Point mutations in a nanobody against an MmcQ/YjbR family protein

The target, an MmcQ/YjbR family DNA-binding protein from Actinomycetes: MARPPKARVKDLHECAAALPEVQRDPAHTASPGRPSYSVRGKAFVIFRAPRKDAVDPATSAPYPDVVALYCSAADKEALVGDPDSPFFTTPHWNGYNAVLLLERDVGRLRVDELREVVTDAWLARTTKRLAATYLAEQRQ

The starting binder, a 115-residue nanobody (VHH): QLQLVESGGGLVQAGGSMRLSCAASRNIYLYIRGWHRQAPGKQRELVAKIKKQETDYADSVKGRFTISRDNTKNTVYLQMNSLKVEDTAVYYCAAGLRTEPHMYWGQGTQVTVSS

The two are predicted to dock like this:
Amino acid sequence: MARPPKARVKDLHECAAALPEVQRDPAHTASPGRPSYSVRGKAFVIFRAPRKDAVDPATSAPYPDVVALYCSAADKEALVGDPDSPFFTTPHWNGYNAVLLLERDVGRLRVDELREVVTDAWLARTTKRLAATYLAEQRQ
Amino acid sequence: QLQLVESGGGLVQAGGSMRLSCAASRNIYLYIRGWHRQAPGKQRELVAKIKKQETDYADSVKGRFTISRDNTKNTVYLQMNSLKVEDTAVYYCAAGLRTEPHMYWGQGTQVTVSS
Repeated sequence: MARPPKARVKDLHECAAALPEVQRDPAHTASPGRPSYSVRGKAFVIFRAPRKDAVDPATSAPYPDVVALYCSAADKEALVGDPDSPFFTTPHWNGYNAVLLLERDVGRLRVDELREVVTDAWLARTTKRLAATYLAEQRQ
Repeated sequence: QLQLVESGGGLVQAGGSMRLSCAASRNIYLYIRGWHRQAPGKQRELVAKIKKQETDYADSVKGRFTISRDNTKNTVYLQMNSLKVEDTAVYYCAAGLRTEPHMYWGQGTQVTVSS
């Protein structure tokens, strides 16, 4: 394949579920019926309806459904600060080391880029030992 | 597609310093970024790489070379200090994703260290 295909929401679920020791949590008190993915009790990917303060400044319309992906503060700054990036934040999420991605914008990433973002979210939330084991097996 | 362009190479005396730059045509913060080099008649070898906060160096350059990045400019740097004649090579910028096999390469920049 000359280039990876565009990502789909299905690819996000598959990438998250394929990582070691991931638990899919279908019940979420803040977003009923929307799954989250956790490792060792810490969510790293969360599907949510946006909060009331999540209004697109360009259109004044509420954002549709989003995915939150954990990351470092440095990664958040880099991803959100890029005007060509599909990643954003809201006043609520500014207090978290996580970025938001609209479900409808998943296809702005290629599948390989999406897999990297999801993997990095998992690495940010897992234990040092499990992360080291995973990275050793990836044959960097 | 992704394009990488190296700059900063040239001639330098042994013991001197030089800084290489690699500009990417788009944001590649997610990518493992690195420098490789190829001396005449030798195989291309990894010199340094960076992913997020993690860096890795070839033993031959540890303590002398530093890889860094400026994500706002889509640029990665290689600071080379205490240069030796054996550092003479074409230096290539590279970028790839951990989860995918292919890498993008620049065209290279010549570094020549004279005694």

The site is mostly helical. One stretch of the target contributes A74, D75, A78 and L79, with D82 in a nearby loop. Another contributes D112, E113, R115, E116, V117, T119, D120 and L123. Target M1, R3, R110, Y134, L135 and Q138 complete a largely acidic surface, which the binder meets with all three of its CDR loops. Residues are numbered sequentially along each chain, not by an antibody scheme.

Every structure and binding outcome here is computed, not measured. Each mutant is made from the running best and compared with it, beginning with the starting binder.

Mutant 1. When Y31S is applied, contact with the target is predicted to weaken. Binder Y31, in CDR1, forms a hydrogen bond with target E113. Serine also has a hydroxyl, but holds it much closer to the backbone, probably too far from that carboxylate. The variant cannot be placed reliably on the target, so its contacts are unknown. Y31 stays.

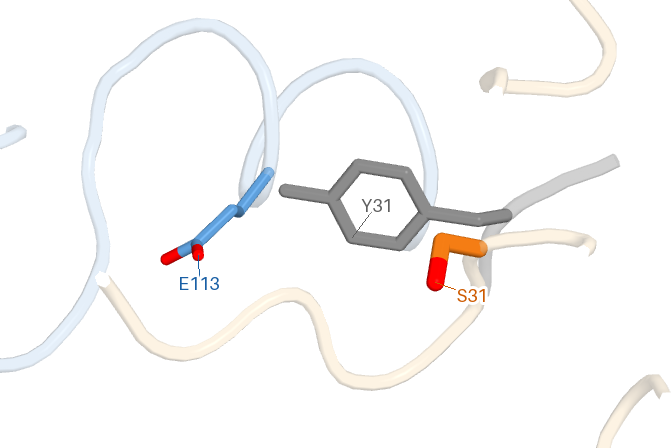
Y31S beside target E113, with the old side chain in gray, the new one in orange and the target in blue. In every panel, a dashed line is a polar contact in that particular model; only those that persist from model to model count as bonds in the text.

Mutant 2. The binder bearing Y29E is expected to stick to the target worse than the running best. Binder Y29, in CDR1, hydrogen-bonds to target D75 and rests against D75 and A78. No dependable pose emerges for the variant, but trading a ring for a negative charge beside an aspartate plausibly costs packing and adds repulsion. The mutation is dropped.

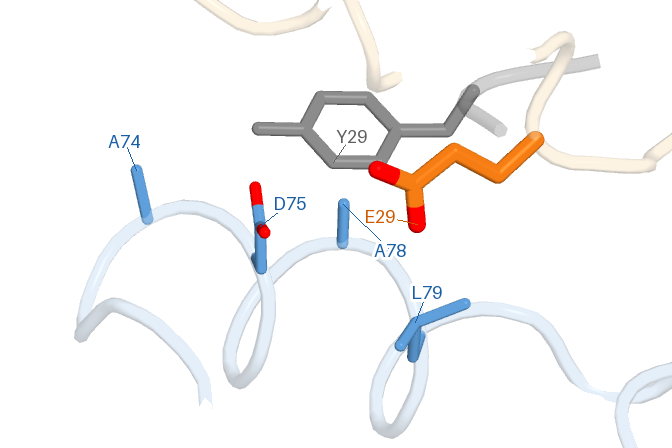
Y29E, with the variant laid onto the earlier design's pose, near target A74, D75, A78 and L79.

Mutant 3. Of the running best and the K51Y variant, the better predicted binder is the variant, by a wide margin. Binder K51, in CDR2, forms salt bridges with target E116 and D120, whereas the tyrosine hydrogen-bonds to E116. These contacts do not explain so large a gain, though a neutral ring may be easier than a charged amine to withdraw from water. K51Y is carried forward.

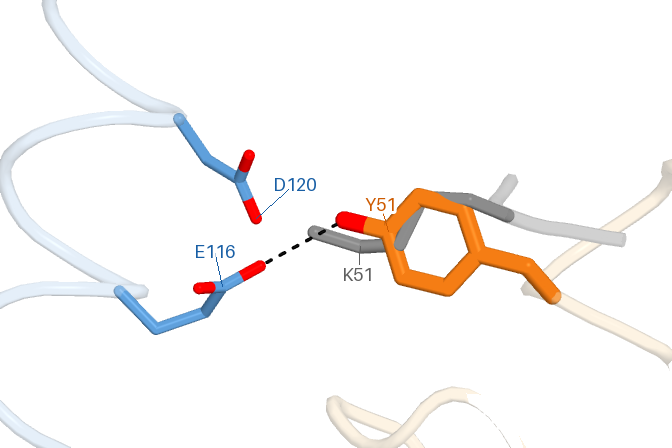
K51Y with target E116 and D120.

Mutant 4. For E100S, the computed verdict is beneficial. Binder E100, in CDR3, forms a salt bridge with target R115 but also lies against target D112. Serine gives up the bridge and still touches D112. Removing a negative charge from this acidic neighborhood may be worth more than the lost pairing. E100S joins K51Y in the running best.

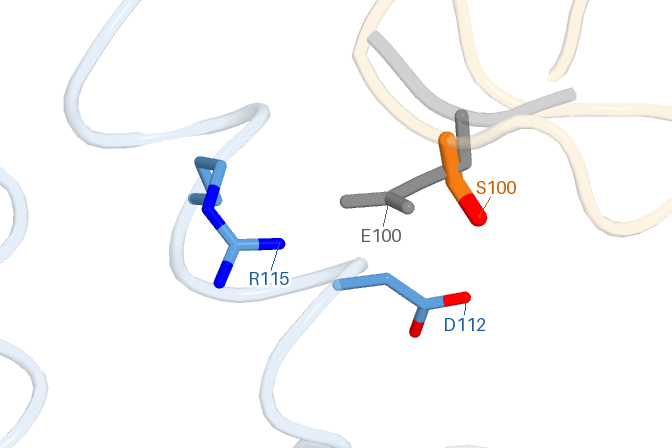
E100S with target D112 and R115.

Mutant 5. Under Y31T, the modelled interface becomes much weaker. In the running best, binder Y31 both hydrogen-bonds to target E113 and leans on it, while threonine finds no lasting contact. Elsewhere, binder Y51 gains a hydrogen bond to target D120, and binder Q1 loses its bond to target R3. As with serine, a hydroxyl on a short side chain seems no substitute for tyrosine, which is retained.

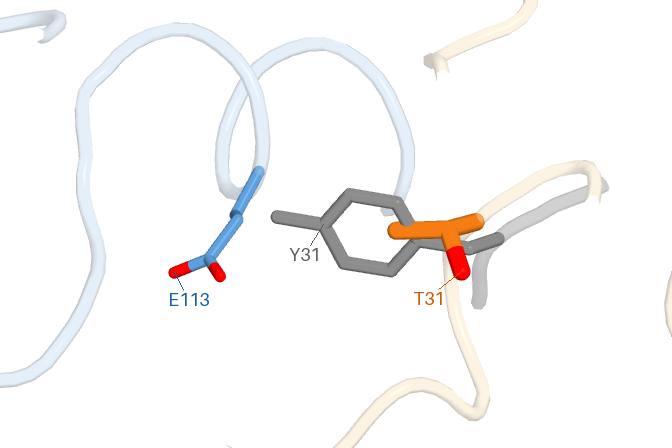
Y31T with target E113.

Mutant 6. When H102E is applied, predicted binding persists essentially unchanged. Binder H102, in CDR3, only grazes target M1, A2 and R3, and the glutamate settles against M1. Binder Y104 gains a hydrogen bond to target R110, while binder T99 parts from target R115. Position 102 appears peripheral enough to tolerate an acid, but the running best keeps its histidine.

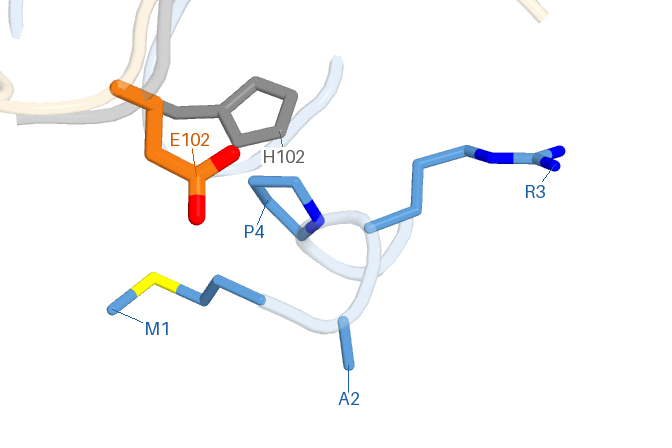
H102E with target M1, A2, R3 and P4.

Mutant 7. The binder bearing L30D is predicted to hold the target less well than the running best. Binder L30, in CDR1, sits on the hydrophobic side chains of target L79 and V117. Aspartate makes no consistent contact, and the binder adopts a different pose. A carboxylate is probably a poor match for a nonpolar patch surrounded by acids. L30 stays.

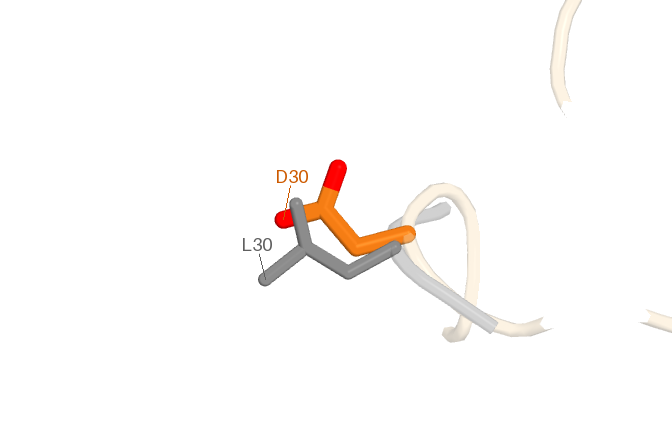
L30D, with the old binder laid onto the new pose and no target residue close enough to be drawn.

Mutant 8. Between the running best and the N27H+R98S variant, the better modelled binder is the running best. In CDR1, binder N27 rests on target D82, whereas histidine only brushes D82, D84, S85 and P86. In CDR3, binder R98 lies along target E116 and forms salt bridges with E116 and D120. Serine keeps the backbone hydrogen bond to E116 and adds its own, but cannot pair charges. The lost bridges are a plausible cause, although either mutation could contribute. Neither is kept.

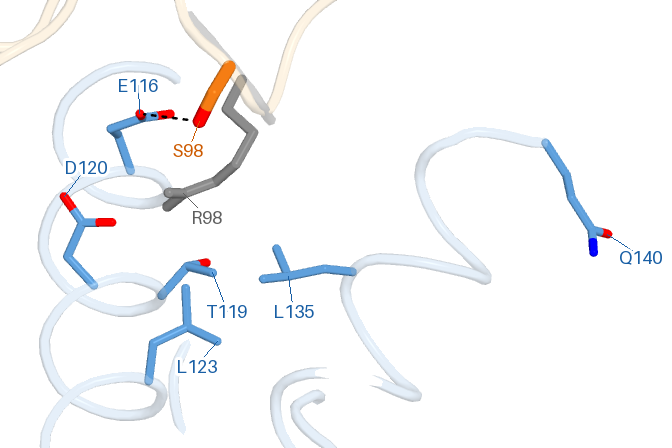
R98S with target E116, T119, D120 and L123.

Mutant 9. For L30Y+K49H, the predicted effect is detrimental. Tyrosine at binder position 30 still touches target L79 and V117 and extends to E116 and D120. Binder position 49, in CDR2, has no stable contact as lysine or histidine. Binder R98 loses its backbone hydrogen bond to target E116, and binder Q1 its bond to target R3. The larger ring may crowd its neighbors, but an indirect effect of K49H cannot be excluded. Both are dropped.

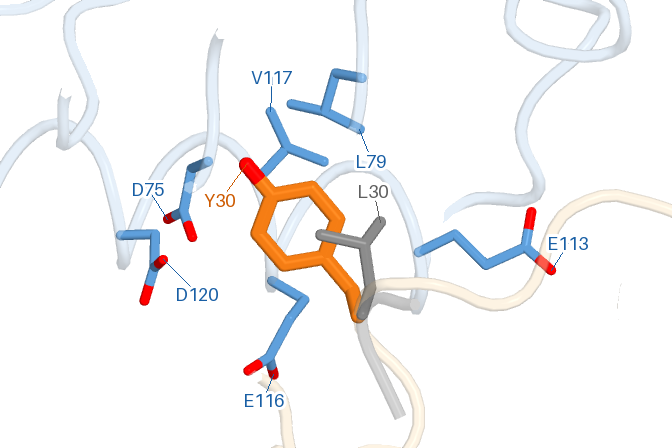
L30Y with target D75, L79, E113, E116, V117 and D120.

Mutant 10. Under Y29F+T99G, the interface is expected to become far weaker. Phenylalanine retains the ring that binder Y29 lays on target D75, A78 and L79, but lacks the hydroxyl for bonding to D75. Binder T99, in CDR3, touches target R115, E116 and T119 and hydrogen-bonds to E116 through backbone and side chain. Glycine removes that side chain and may loosen the loop. The variant has no trustworthy pose, and the loss cannot be assigned to either mutation. Neither is carried forward.

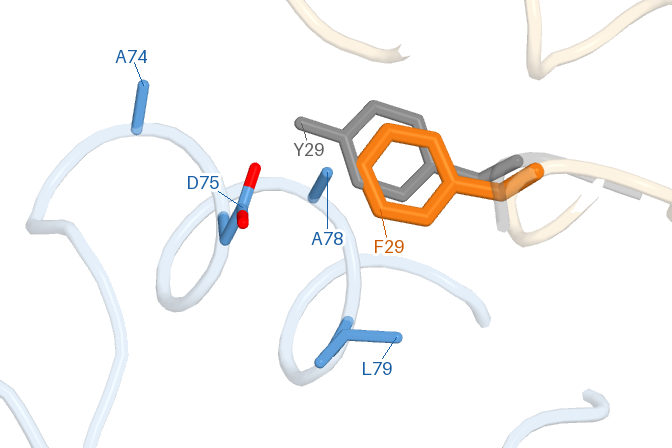
Y29F with target A74, D75, A78 and L79.

Mutant 11. Of the running best and the T99A+H102E variant, neither is clearly the better predicted binder. Binder A99 only skims target E116 and Q138, and binder E102 sits near the like charge of target D112. Binder Y104 again bonds to target R110, while binder Q1 loses its bond to target R3, binder L30 its contact with target L79, and binder R98 its backbone bond to target E116. Since H102E alone is neutral, the threonine side chain seems dispensable, at least in this pairing. The running best is unchanged.

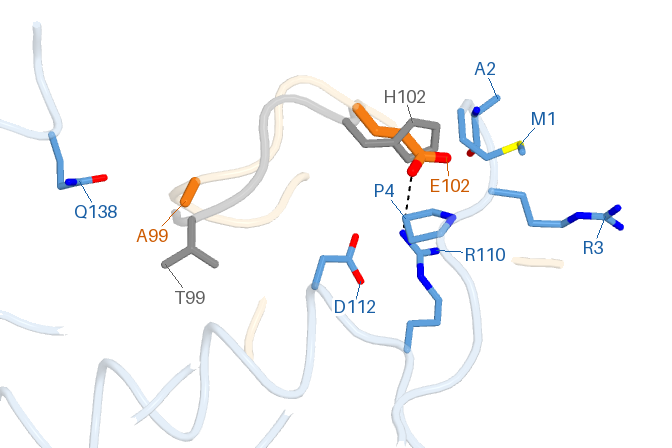
T99A+H102E with target M1, A2, R3, P4, R110, D112 and Q138.

Mutant 12. The binder bearing Y29R is computed to stick far worse than the running best. Arginine touches target A78 but loses the tyrosine's contacts with target D75 and L79, and forms no salt bridge. Packing against target E113 also passes from binder Y31 to binder L30. With either charge faring worse at position 29, the site seems to prefer the shape and hydrogen bonding of tyrosine. Y29 stays.

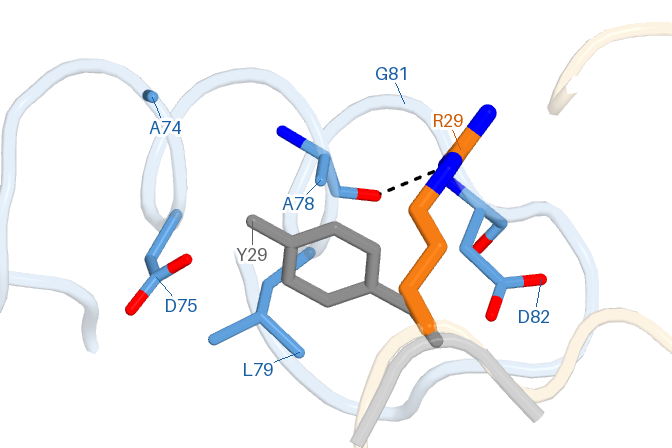
Y29R with target A74, D75, A78, L79, G81 and D82.

Mutant 13. Between the running best and the N27E+Y31N variant, the prediction favors the running best by far. Binder E27 makes only glancing contact with target D82 and D84, both acidic like itself, and binder N31 has no steady partner. The pose shifts, binder Q1 loses its bond to target R3, and binder L30 leaves target L79. Shortening position 31 fits the earlier losses there, though repulsion at position 27 may contribute. Both mutations are dropped.

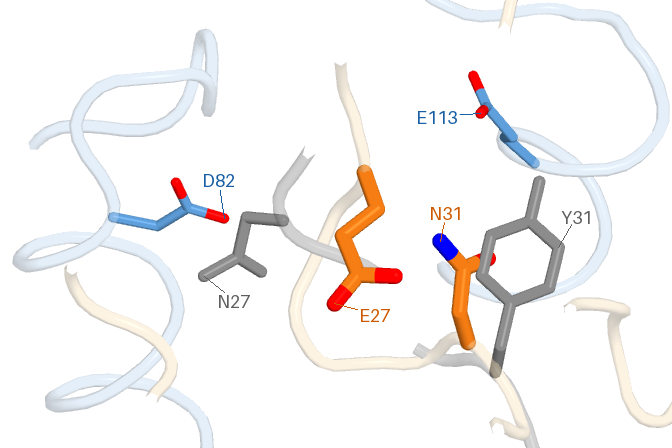
N27E+Y31N with target D82 and E113.

Mutant 14. For R26L, the computed verdict is strongly detrimental. Binder R26, in CDR1, forms a salt bridge with target E113, and leucine makes no lasting contact in its place. This charge pair appears to matter much more than those given up at binder positions 51 and 100, so each salt bridge has to be judged in its own setting. R26 is retained.

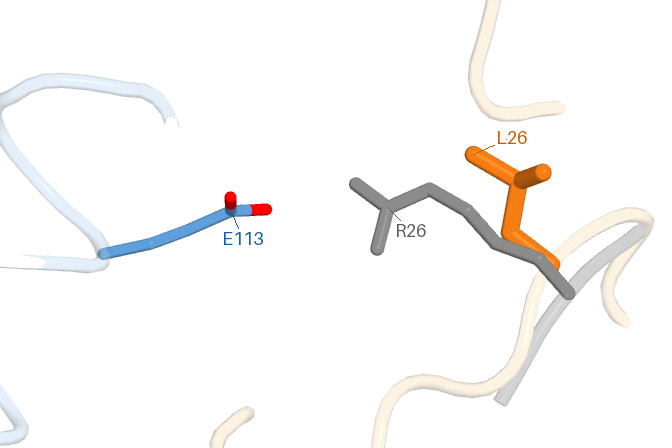
R26L with target E113.

Mutant 15. Under Y31H, the predicted interface becomes weaker. Histidine is aromatic and can form hydrogen bonds, yet it scarcely reaches target E113, which binder Y31 both bonds to and presses against. Together with the serine, threonine and asparagine variants, this suggests that the position needs the full reach of tyrosine. Y31 stays.

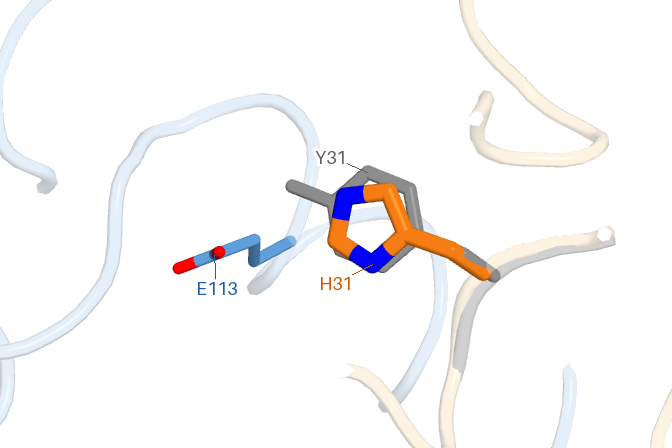
Y31H with target E113.

Mutant 16. When R98Q is applied, the hold on the target is expected to weaken. Glutamine preserves the backbone hydrogen bond to target E116, but loses the arginine's packing there and its salt bridges with target E116 and D120. This single mutation supports the idea that binder position 98 needs a long, positive side chain, and that R98S contributes to the loss in mutant 8. R98 is kept.

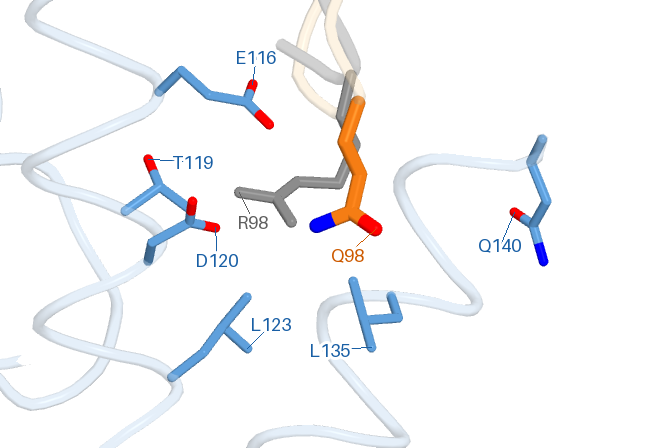
R98Q with target E116, T119, D120 and L123.

Mutant 17. The binder bearing I32W+T99L is predicted to stick better than the running best. Binder position 32, in CDR1, has no consistent target contact before or after. Binder L99 gives up the threonine's side-chain hydrogen bond to target E116, keeps the backbone bond and the packing against target R115, E116 and T119, and also reaches target Q138. Binder Y51 loses its hydrogen bond to target E116. Broader packing by leucine could explain the gain, but so could an indirect effect of tryptophan on the loops. Both are carried forward.

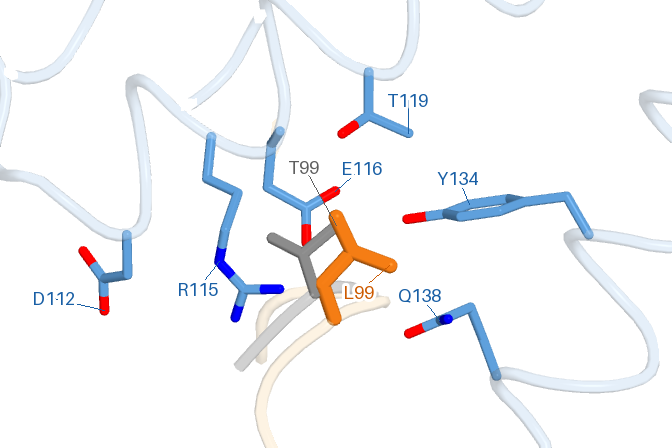
T99L with target D112, R115, E116, T119, Y134 and Q138.

The best design overall is mutant 17, which carries I32W+K51Y+T99L+E100S. It is predicted to bind far better than the starting binder, and its interface is modelled with confidence.

Its sequence: QLQLVESGGGLVQAGGSMRLSCAASRNIYLYWRGWHRQAPGKQRELVAKIYKQETDYADSVKGRFTISRDNTKNTVYLQMNSLKVEDTAVYYCAAGLRLSPHMYWGQGTQVTVSS

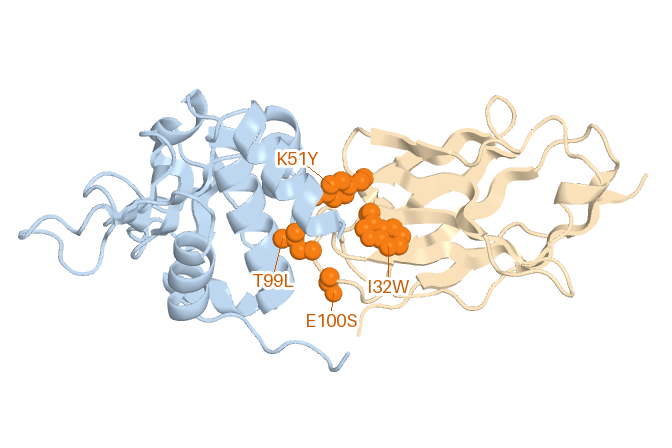
The whole final complex, with the target in pale blue, the binder in pale orange and the side chains that differ from the start as orange spheres.

Against this target, the predictions favor a binder that meets the acids with well-placed arginines and tyrosines and covers the nonpolar surface between them. In CDR1, that means arginine at 26 and tyrosine at 31 for target E113, tyrosine at 29 for target D75, A78 and L79, and a moderately sized hydrophobic residue such as leucine at 30 for target V117. In CDR3, it means arginine at 98 for target E116 and D120. Binder K52 pairs with target D75 and D120, binder L97 rests on target D112, E113 and E116, and binder N27 bonds to target D82, but no mutant isolates their roles.

The predictions also favor tyrosine over lysine at binder position 51, for reasons the contacts leave open, and serine over glutamate at 100. Leucine at 99 and tryptophan at 32 are supported only as a pair, while position 102 accepts histidine or glutamate. They argue against shortening Y31, putting either charge at 29 or an acid at 30, and removing the positive charge at 26 or 98. Even on this acidic surface, positive charge is favored only at particular positions: at 29 and 51, tyrosine is predicted to do far better.